Client: The target is a PhnB-like domain-containing protein from Actinomycetes: MSFLVSCTDQDEVDYYWSRLTDGGQESQCGWCKDRYGLSWQIVPERLFELLTDPEPARAVAATKAMRGMRKIVIADLEEAVGQV

The starting antibody Fv, numbered sequentially along each chain, is: VH: EVQLQESGPSLVKPSQTLSLTCSVTGDIRYDGGWSWIRKFPGNKLEYMGYIDNEGSIYYHPSLKSRISITRDTSKNQHYLQLSSVTTEDTATYYCANYGGRYWGEGTLVTVSA VL: DIVLTQSPATLSVTPGDSVSLSCRASQSVFFMLHWYQQKSHESPRLLIKYAFRRNSGIPSRFSGSGSGTDFTLSINSVETEDFGMYFCQQNFDLPYTFGGGTKLEIK

Consultant: All structures and outcomes here are computed, so each verdict reflects a predicted interface rather than a measurement.

Client: With H: and L: marking the antibody's heavy and light chains, and target residues unprefixed, what does L:M32F do? This CDR-L1 methionine rests on L51 and T63.

Consultant: It is predicted to weaken binding. The ring reaches T63 and M66 but leaves L51, and L:D93 stops packing against R67. Flexible methionine probably fits this space better.

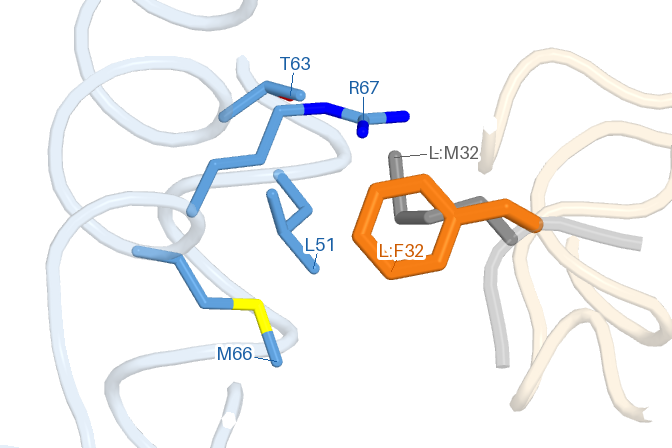
L:M32F near L51, T63, M66 and R67, with the old side chain gray, the new one orange and target residues blue. In every panel, a dashed line is a polar contact in that particular model; the description keeps to bonds found in a majority of the models.

Client: And L:F92W in CDR-L3? The phenylalanine lies against R67 and makes a backbone hydrogen bond with it.

Consultant: Predicted affinity is higher, so this mutant becomes the parent. Tryptophan keeps both interactions and adds C29 and M66, its broader ring apparently covering nonpolar surface that phenylalanine misses.

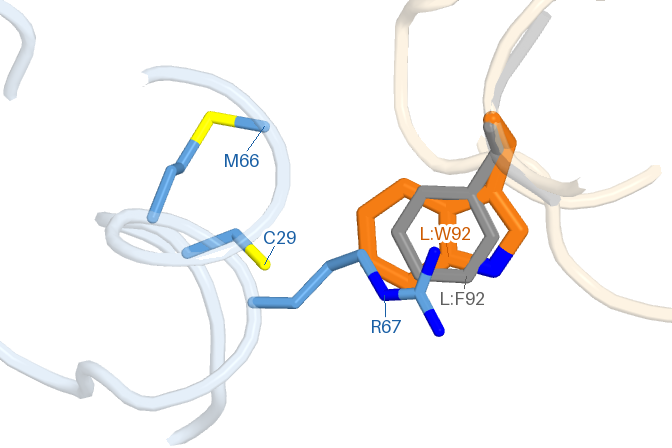
L:F92W with C29, M66 and R67.

Client: L:R53, in CDR-L2, forms a salt bridge with E45 and leans on F48. What about L:R53G?

Consultant: It scores far below the parent, and its pose is too uncertain to read contacts from. Glycine offers no side chain to either partner and may also loosen the loop.

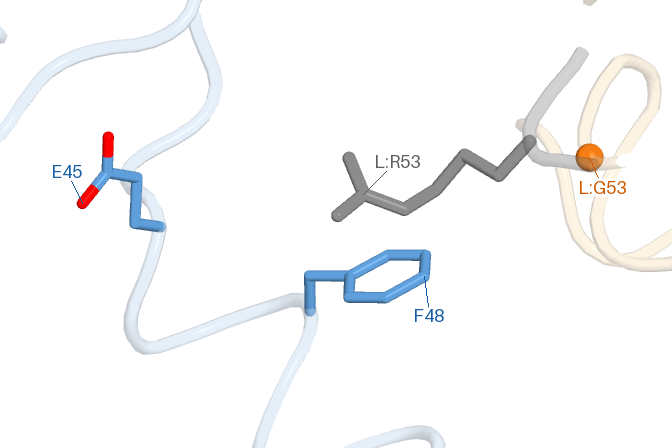
L:R53G with E45 and F48.

Client: Its neighbor L:F52 touches L4 and F48. How does L:F52W fare?

Consultant: Predicted affinity is lower. Tryptophan meets the same two residues, so the contacts don't explain the drop; the extra bulk may simply fit awkwardly.

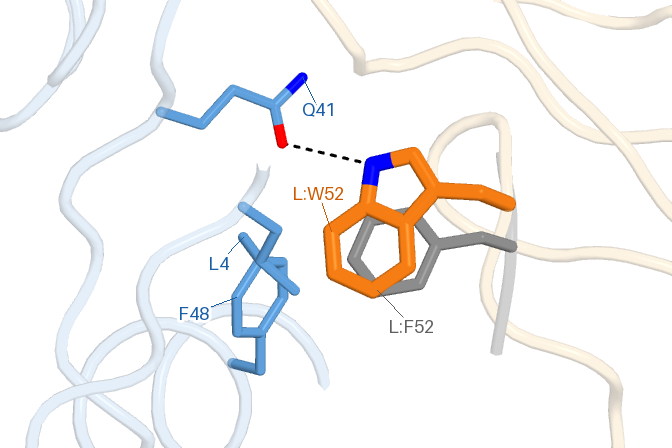
L:F52W with L4, Q41 and F48.

Client: Take H:D52V/L:F30H/L:Y50F. H:D52, in CDR-H2, touches P56 and the like-charged E55. L:F30 covers Q28, C29 and W31. L:Y50 contacts F48, L51 and T52 and hydrogen-bonds to the L51 backbone.

Consultant: Together they are predicted to weaken binding greatly. Valine keeps only P56. Both new rings retain their packing, and histidine adds a hydrogen bond to W31, but phenylalanine lacks the hydroxyl for L51. Hydrogen bonds from H:G33 to P54 and H:N53 to E55 also vanish. Those losses may matter, though no single replacement can be blamed.

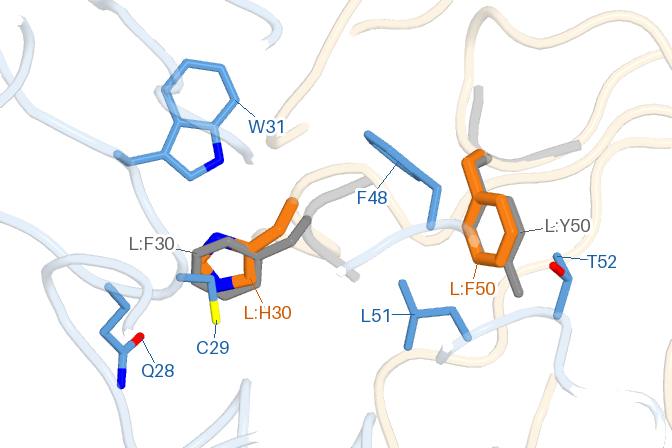
L:F30H and L:Y50F with Q28, C29, W31, F48, L51 and T52.

Client: In CDR-H1, the H:G33 backbone hydrogen-bonds to that of P54. What happens with H:G33W?

Consultant: Predicted affinity falls sharply. Tryptophan reaches P56, A57 and V60, and H:Y98 gains V60, but the backbone bond goes, as do the contacts of H:Y30 with P54 and H:Y50 with P56. In this parent, making room for the ring seems to cost more than it returns.

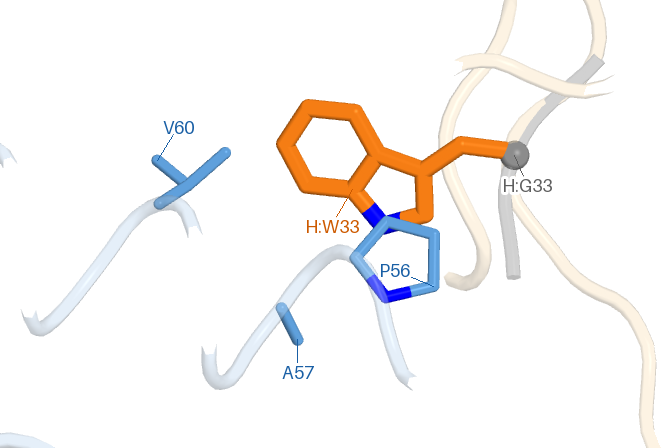
H:G33W with P56, A57 and V60, the old binder overlaid on the new pose.

Client: And H:G33L, at that same glycine beside P54?

Consultant: It also scores far below the parent. Leucine touches only P56. The P54 bond disappears, H:D52 and H:N53 lose E55, and H:Y98 loses P56, suggesting that added bulk again disturbs the surrounding fit.

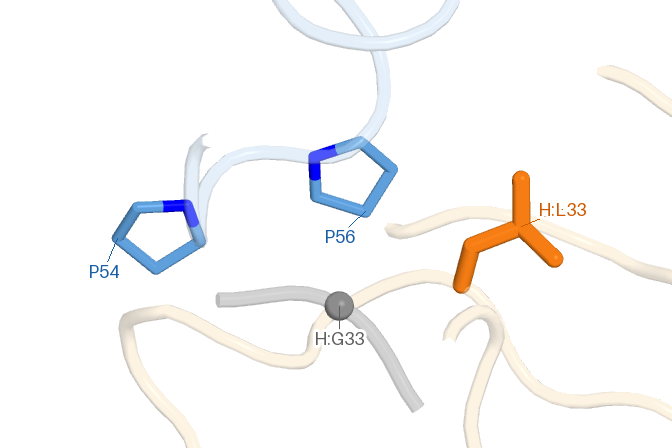
H:G33L with P54 and P56.

Client: What of H:Y30W/H:Y98R/L:R53K? H:Y30 sits on P54, H:Y98 in CDR-H3 sits on P56, and L:R53 engages E45 and F48.

Consultant: Predicted affinity is much lower, and no reliable pose emerges. Lysine preserves the positive charge, so that alone is evidently not enough for this combination, but the three effects can't be separated.

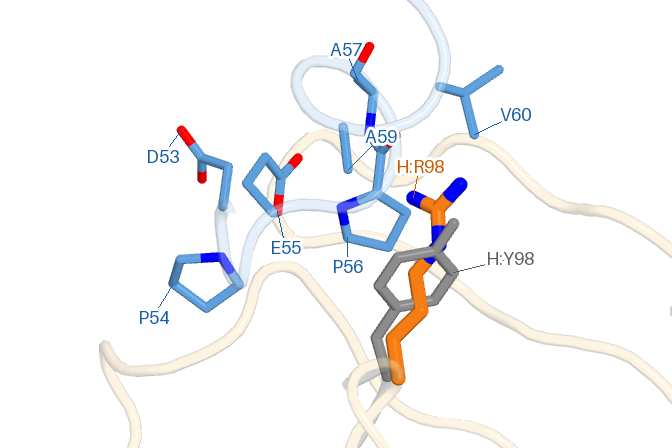
H:Y98R with target residues D53 through A57, A59 and V60, the mutant overlaid on the parent's pose.

Client: L:A51, in CDR-L2, has no consistent contact with the target. What does L:A51M do?

Consultant: It is predicted to strengthen binding greatly and becomes the parent. Methionine reaches W31, which L:F31 now touches too, while framework residue L:S67 lets go of it. The long nonpolar side chain probably fills a gap beside the target's tryptophan.

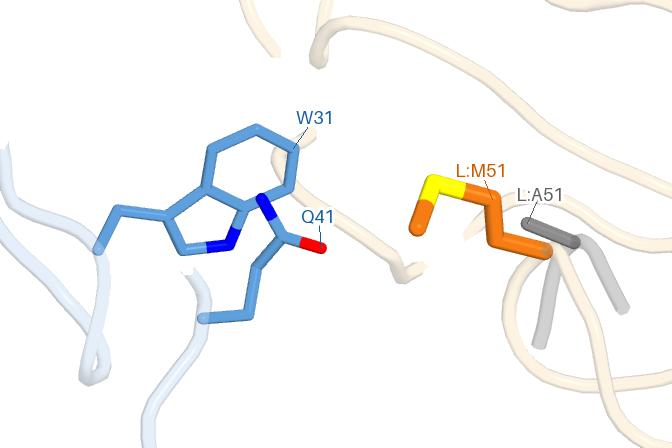
L:A51M with W31 and Q41.

Client: Consider H:E54Y/L:F30L/L:D93W. H:E54 grazes E55, L:F30 covers Q28, C29 and W31, and L:D93 forms a salt bridge with R67.

Consultant: This mutant scores below the parent. Tyrosine packs against E55 and A57, leucine loses Q28, and tryptophan lies on R67 without pairing its charge. Nearby contacts shuffle, with L:F31 leaving W31. The lost salt bridge and lost ring are both plausible causes, but neither is isolated.

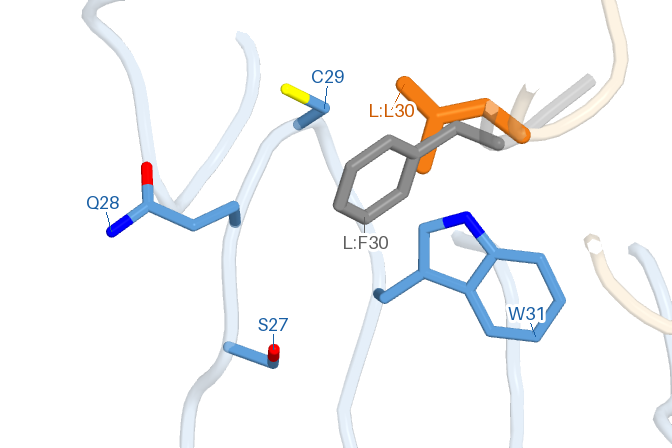
L:F30L with S27, Q28, C29 and W31.

Client: Back at the arginine touching E45 and F48, how about L:R53I?

Consultant: Predicted affinity drops steeply. Isoleucine keeps F48 and adds T52 but cannot pair with E45. In this parent the new packing apparently fails to compensate, and branching near the backbone may suit the loop poorly.

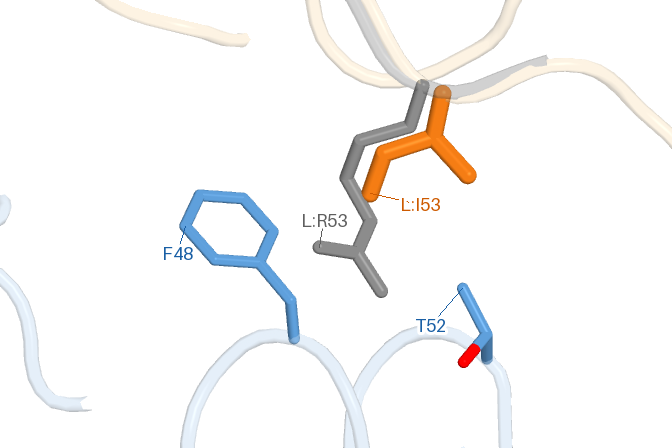
L:R53I with F48 and T52, the old binder overlaid on the new pose.

Client: And H:G32E/H:G33W/L:R53L? H:G32 skims P54, E55 and P56, H:G33 has its backbone bond to P54, and L:R53 has E45 and F48.

Consultant: The combination is predicted to strengthen binding and becomes the parent. Tryptophan covers P56, A57 and V60, glutamate only brushes P54 and P56, and leucine keeps F48 without the salt bridge. H:R29 now meets P54 and H:D31 meets E55, while H:Y50 loses P56 and H:D52 loses E55. Since H:G33W alone scores far below its own parent, context matters: CDR-H1 may settle differently here. The credit can't be divided, and the earlier L:A51M might also contribute.

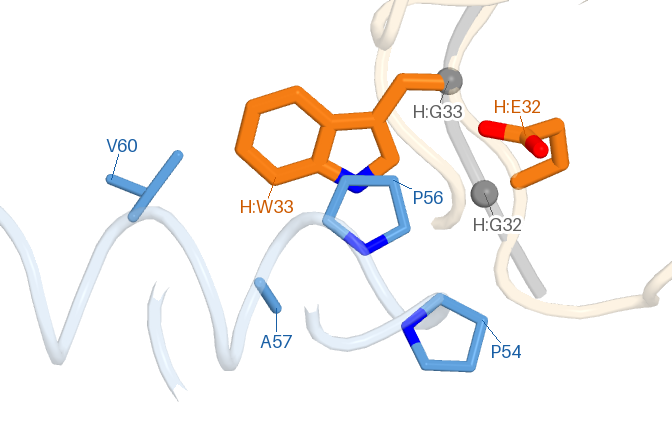
H:G33W and H:G32E with P54, P56, A57 and V60, the old binder overlaid on the new pose.

Client: H:D31 now lies against E55, acid beside acid. What does H:D31R give?

Consultant: Predicted affinity is about the same, so the parent stays. Arginine forms a salt bridge with E55, and H:Y30 takes over P54 from H:R29. If the site is exposed, water may blunt both repulsion and attraction.

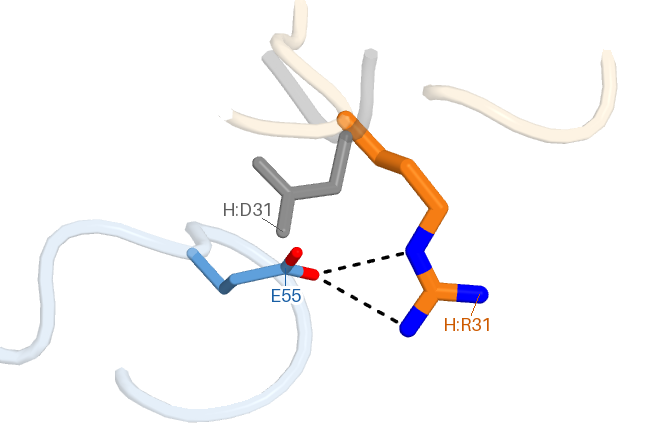
H:D31R with E55.

Client: L:F31, in CDR-L1, contacts W31, Q41, V43 and F48. What about L:F31W?

Consultant: It scores level with the parent and isn't kept. Tryptophan retains those partners, adds L4 and M66, and hydrogen-bonds to the C29 backbone. There appears to be room for it, but the contacts don't explain why nothing is gained.

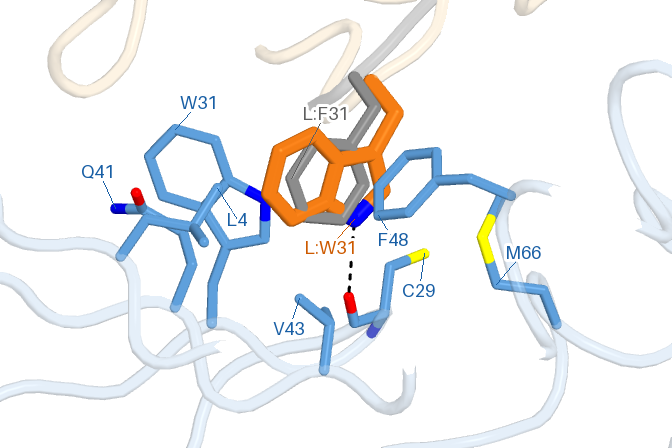
L:F31W with L4, C29, W31, Q41, V43, F48 and M66.

Client: In this parent H:Y98 rests on V60. How does H:Y98D do?

Consultant: It is predicted to weaken binding severely. Aspartate hardly reaches P56, and the contacts of H:R29 with P54 and H:D31 with E55 disappear. New ones, including H:E32 on V60 and a hydrogen bond from L:Y50 to T63, don't compensate. A short, charged side chain is probably a poor cover for this nonpolar patch.

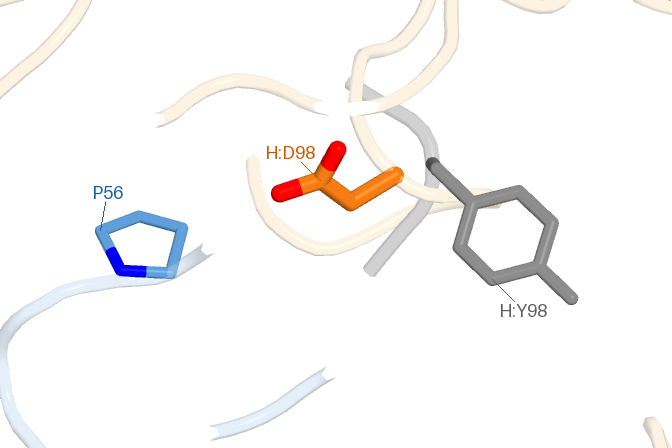
H:Y98D with P56, the old binder overlaid on the new pose.

Client: What about L:F31L/L:Y50S/L:F52H? All three rings touch F48. L:F31 also meets W31, Q41 and V43; L:Y50 meets T52 and L51, whose backbone it hydrogen-bonds; and L:F52 meets L4.

Consultant: Predicted affinity is lower. Leucine holds Q41 and F48 but trades W31 and V43 for L47 and L51. Serine makes only glancing contact, histidine keeps just F48, and L:M51 loses W31. Thinning this aromatic cluster is the likely cost.

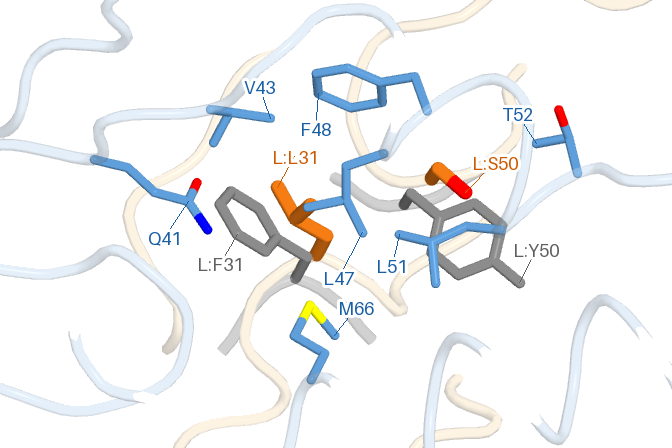
L:F31L and L:Y50S with Q41, V43, L47, F48, L51, T52 and M66.

Client: And L:F52H alone, replacing the ring on L4 and F48?

Consultant: Predicted affinity is essentially unchanged, and the parent stays. Histidine keeps both contacts, so a compact ring seems sufficient. That points to L:F31L, L:Y50S or the combination as the source of the previous drop.

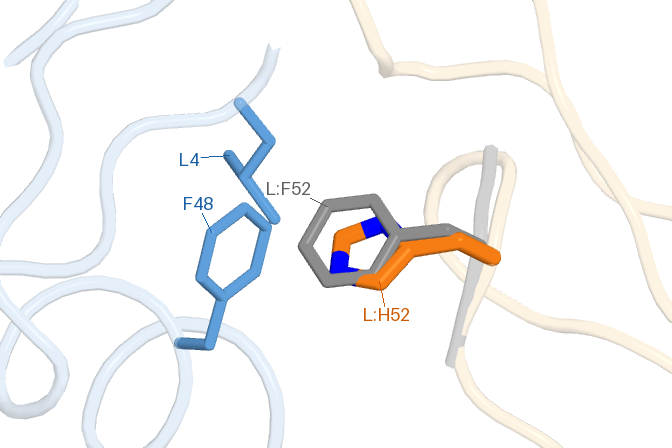
L:F52H with L4 and F48.

Client: What does H:D31I do to the aspartate beside E55?

Consultant: It scores far below the parent. Isoleucine leaves E55 and merely skims P54 and P56. H:Y30 moves onto P54 and E55, while H:R29 loses P54 and H:W33 loses A57. With either charge tolerated here, a branched hydrophobic residue may upset the loop's shape or hydration.

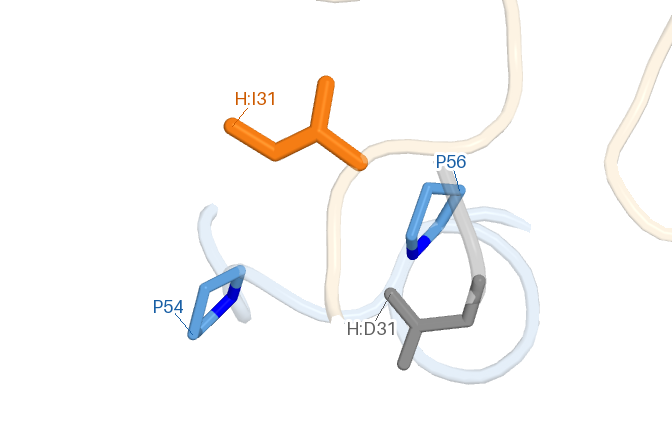
H:D31I with P54 and P56, the old binder overlaid on the new pose.

Client: Which design comes out best, and what does this target want?

Consultant: The best carries L:F92W, L:A51M and H:G32E/H:G33W/L:R53L. Its modelled interface is confident, and its predicted affinity is far above the starting design's.

Its sequence is: VH: EVQLQESGPSLVKPSQTLSLTCSVTGDIRYDEWWSWIRKFPGNKLEYMGYIDNEGSIYYHPSLKSRISITRDTSKNQHYLQLSSVTTEDTATYYCANYGGRYWGEGTLVTVSA VL: DIVLTQSPATLSVTPGDSVSLSCRASQSVFFMLHWYQQKSHESPRLLIKYMFLRNSGIPSRFSGSGSGTDFTLSINSVETEDFGMYFCQQNWDLPYTFGGGTKLEIK

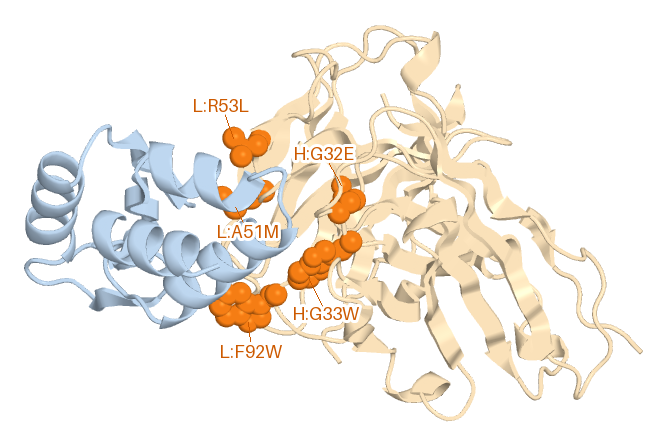
The final complex, with the target pale blue, the binder pale orange and side chains that differ from the start as orange spheres.

Consultant: The predictions favor broad nonpolar coverage by the light chain. The clearest gains come from L:M51 against W31 and L:W92 against C29 and R67. Around F48, they favor an aromatic at L:31 and a compact ring at L:52, with flexible L:M32 nearby on T63. L:F30 on W31, L:Y50 with its bond to L51, and L:D93 paired with R67 look worth keeping, though each is changed only in combination.

On the heavy chain, they favor H:Y98 over V60 and a charged residue of either sign at H:31. H:W33, covering P56, A57 and V60, and L:L53, on F48, are supported only as a set with H:E32.

They disfavor phenylalanine at L:32, tryptophan at L:52, isoleucine at H:31 and aspartate at H:98, as well as lone replacements that add bulk at H:G33 or turn L:R53 into glycine or isoleucine. An extra contact or salt bridge does not by itself raise predicted affinity; the neighboring fit appears to matter just as much.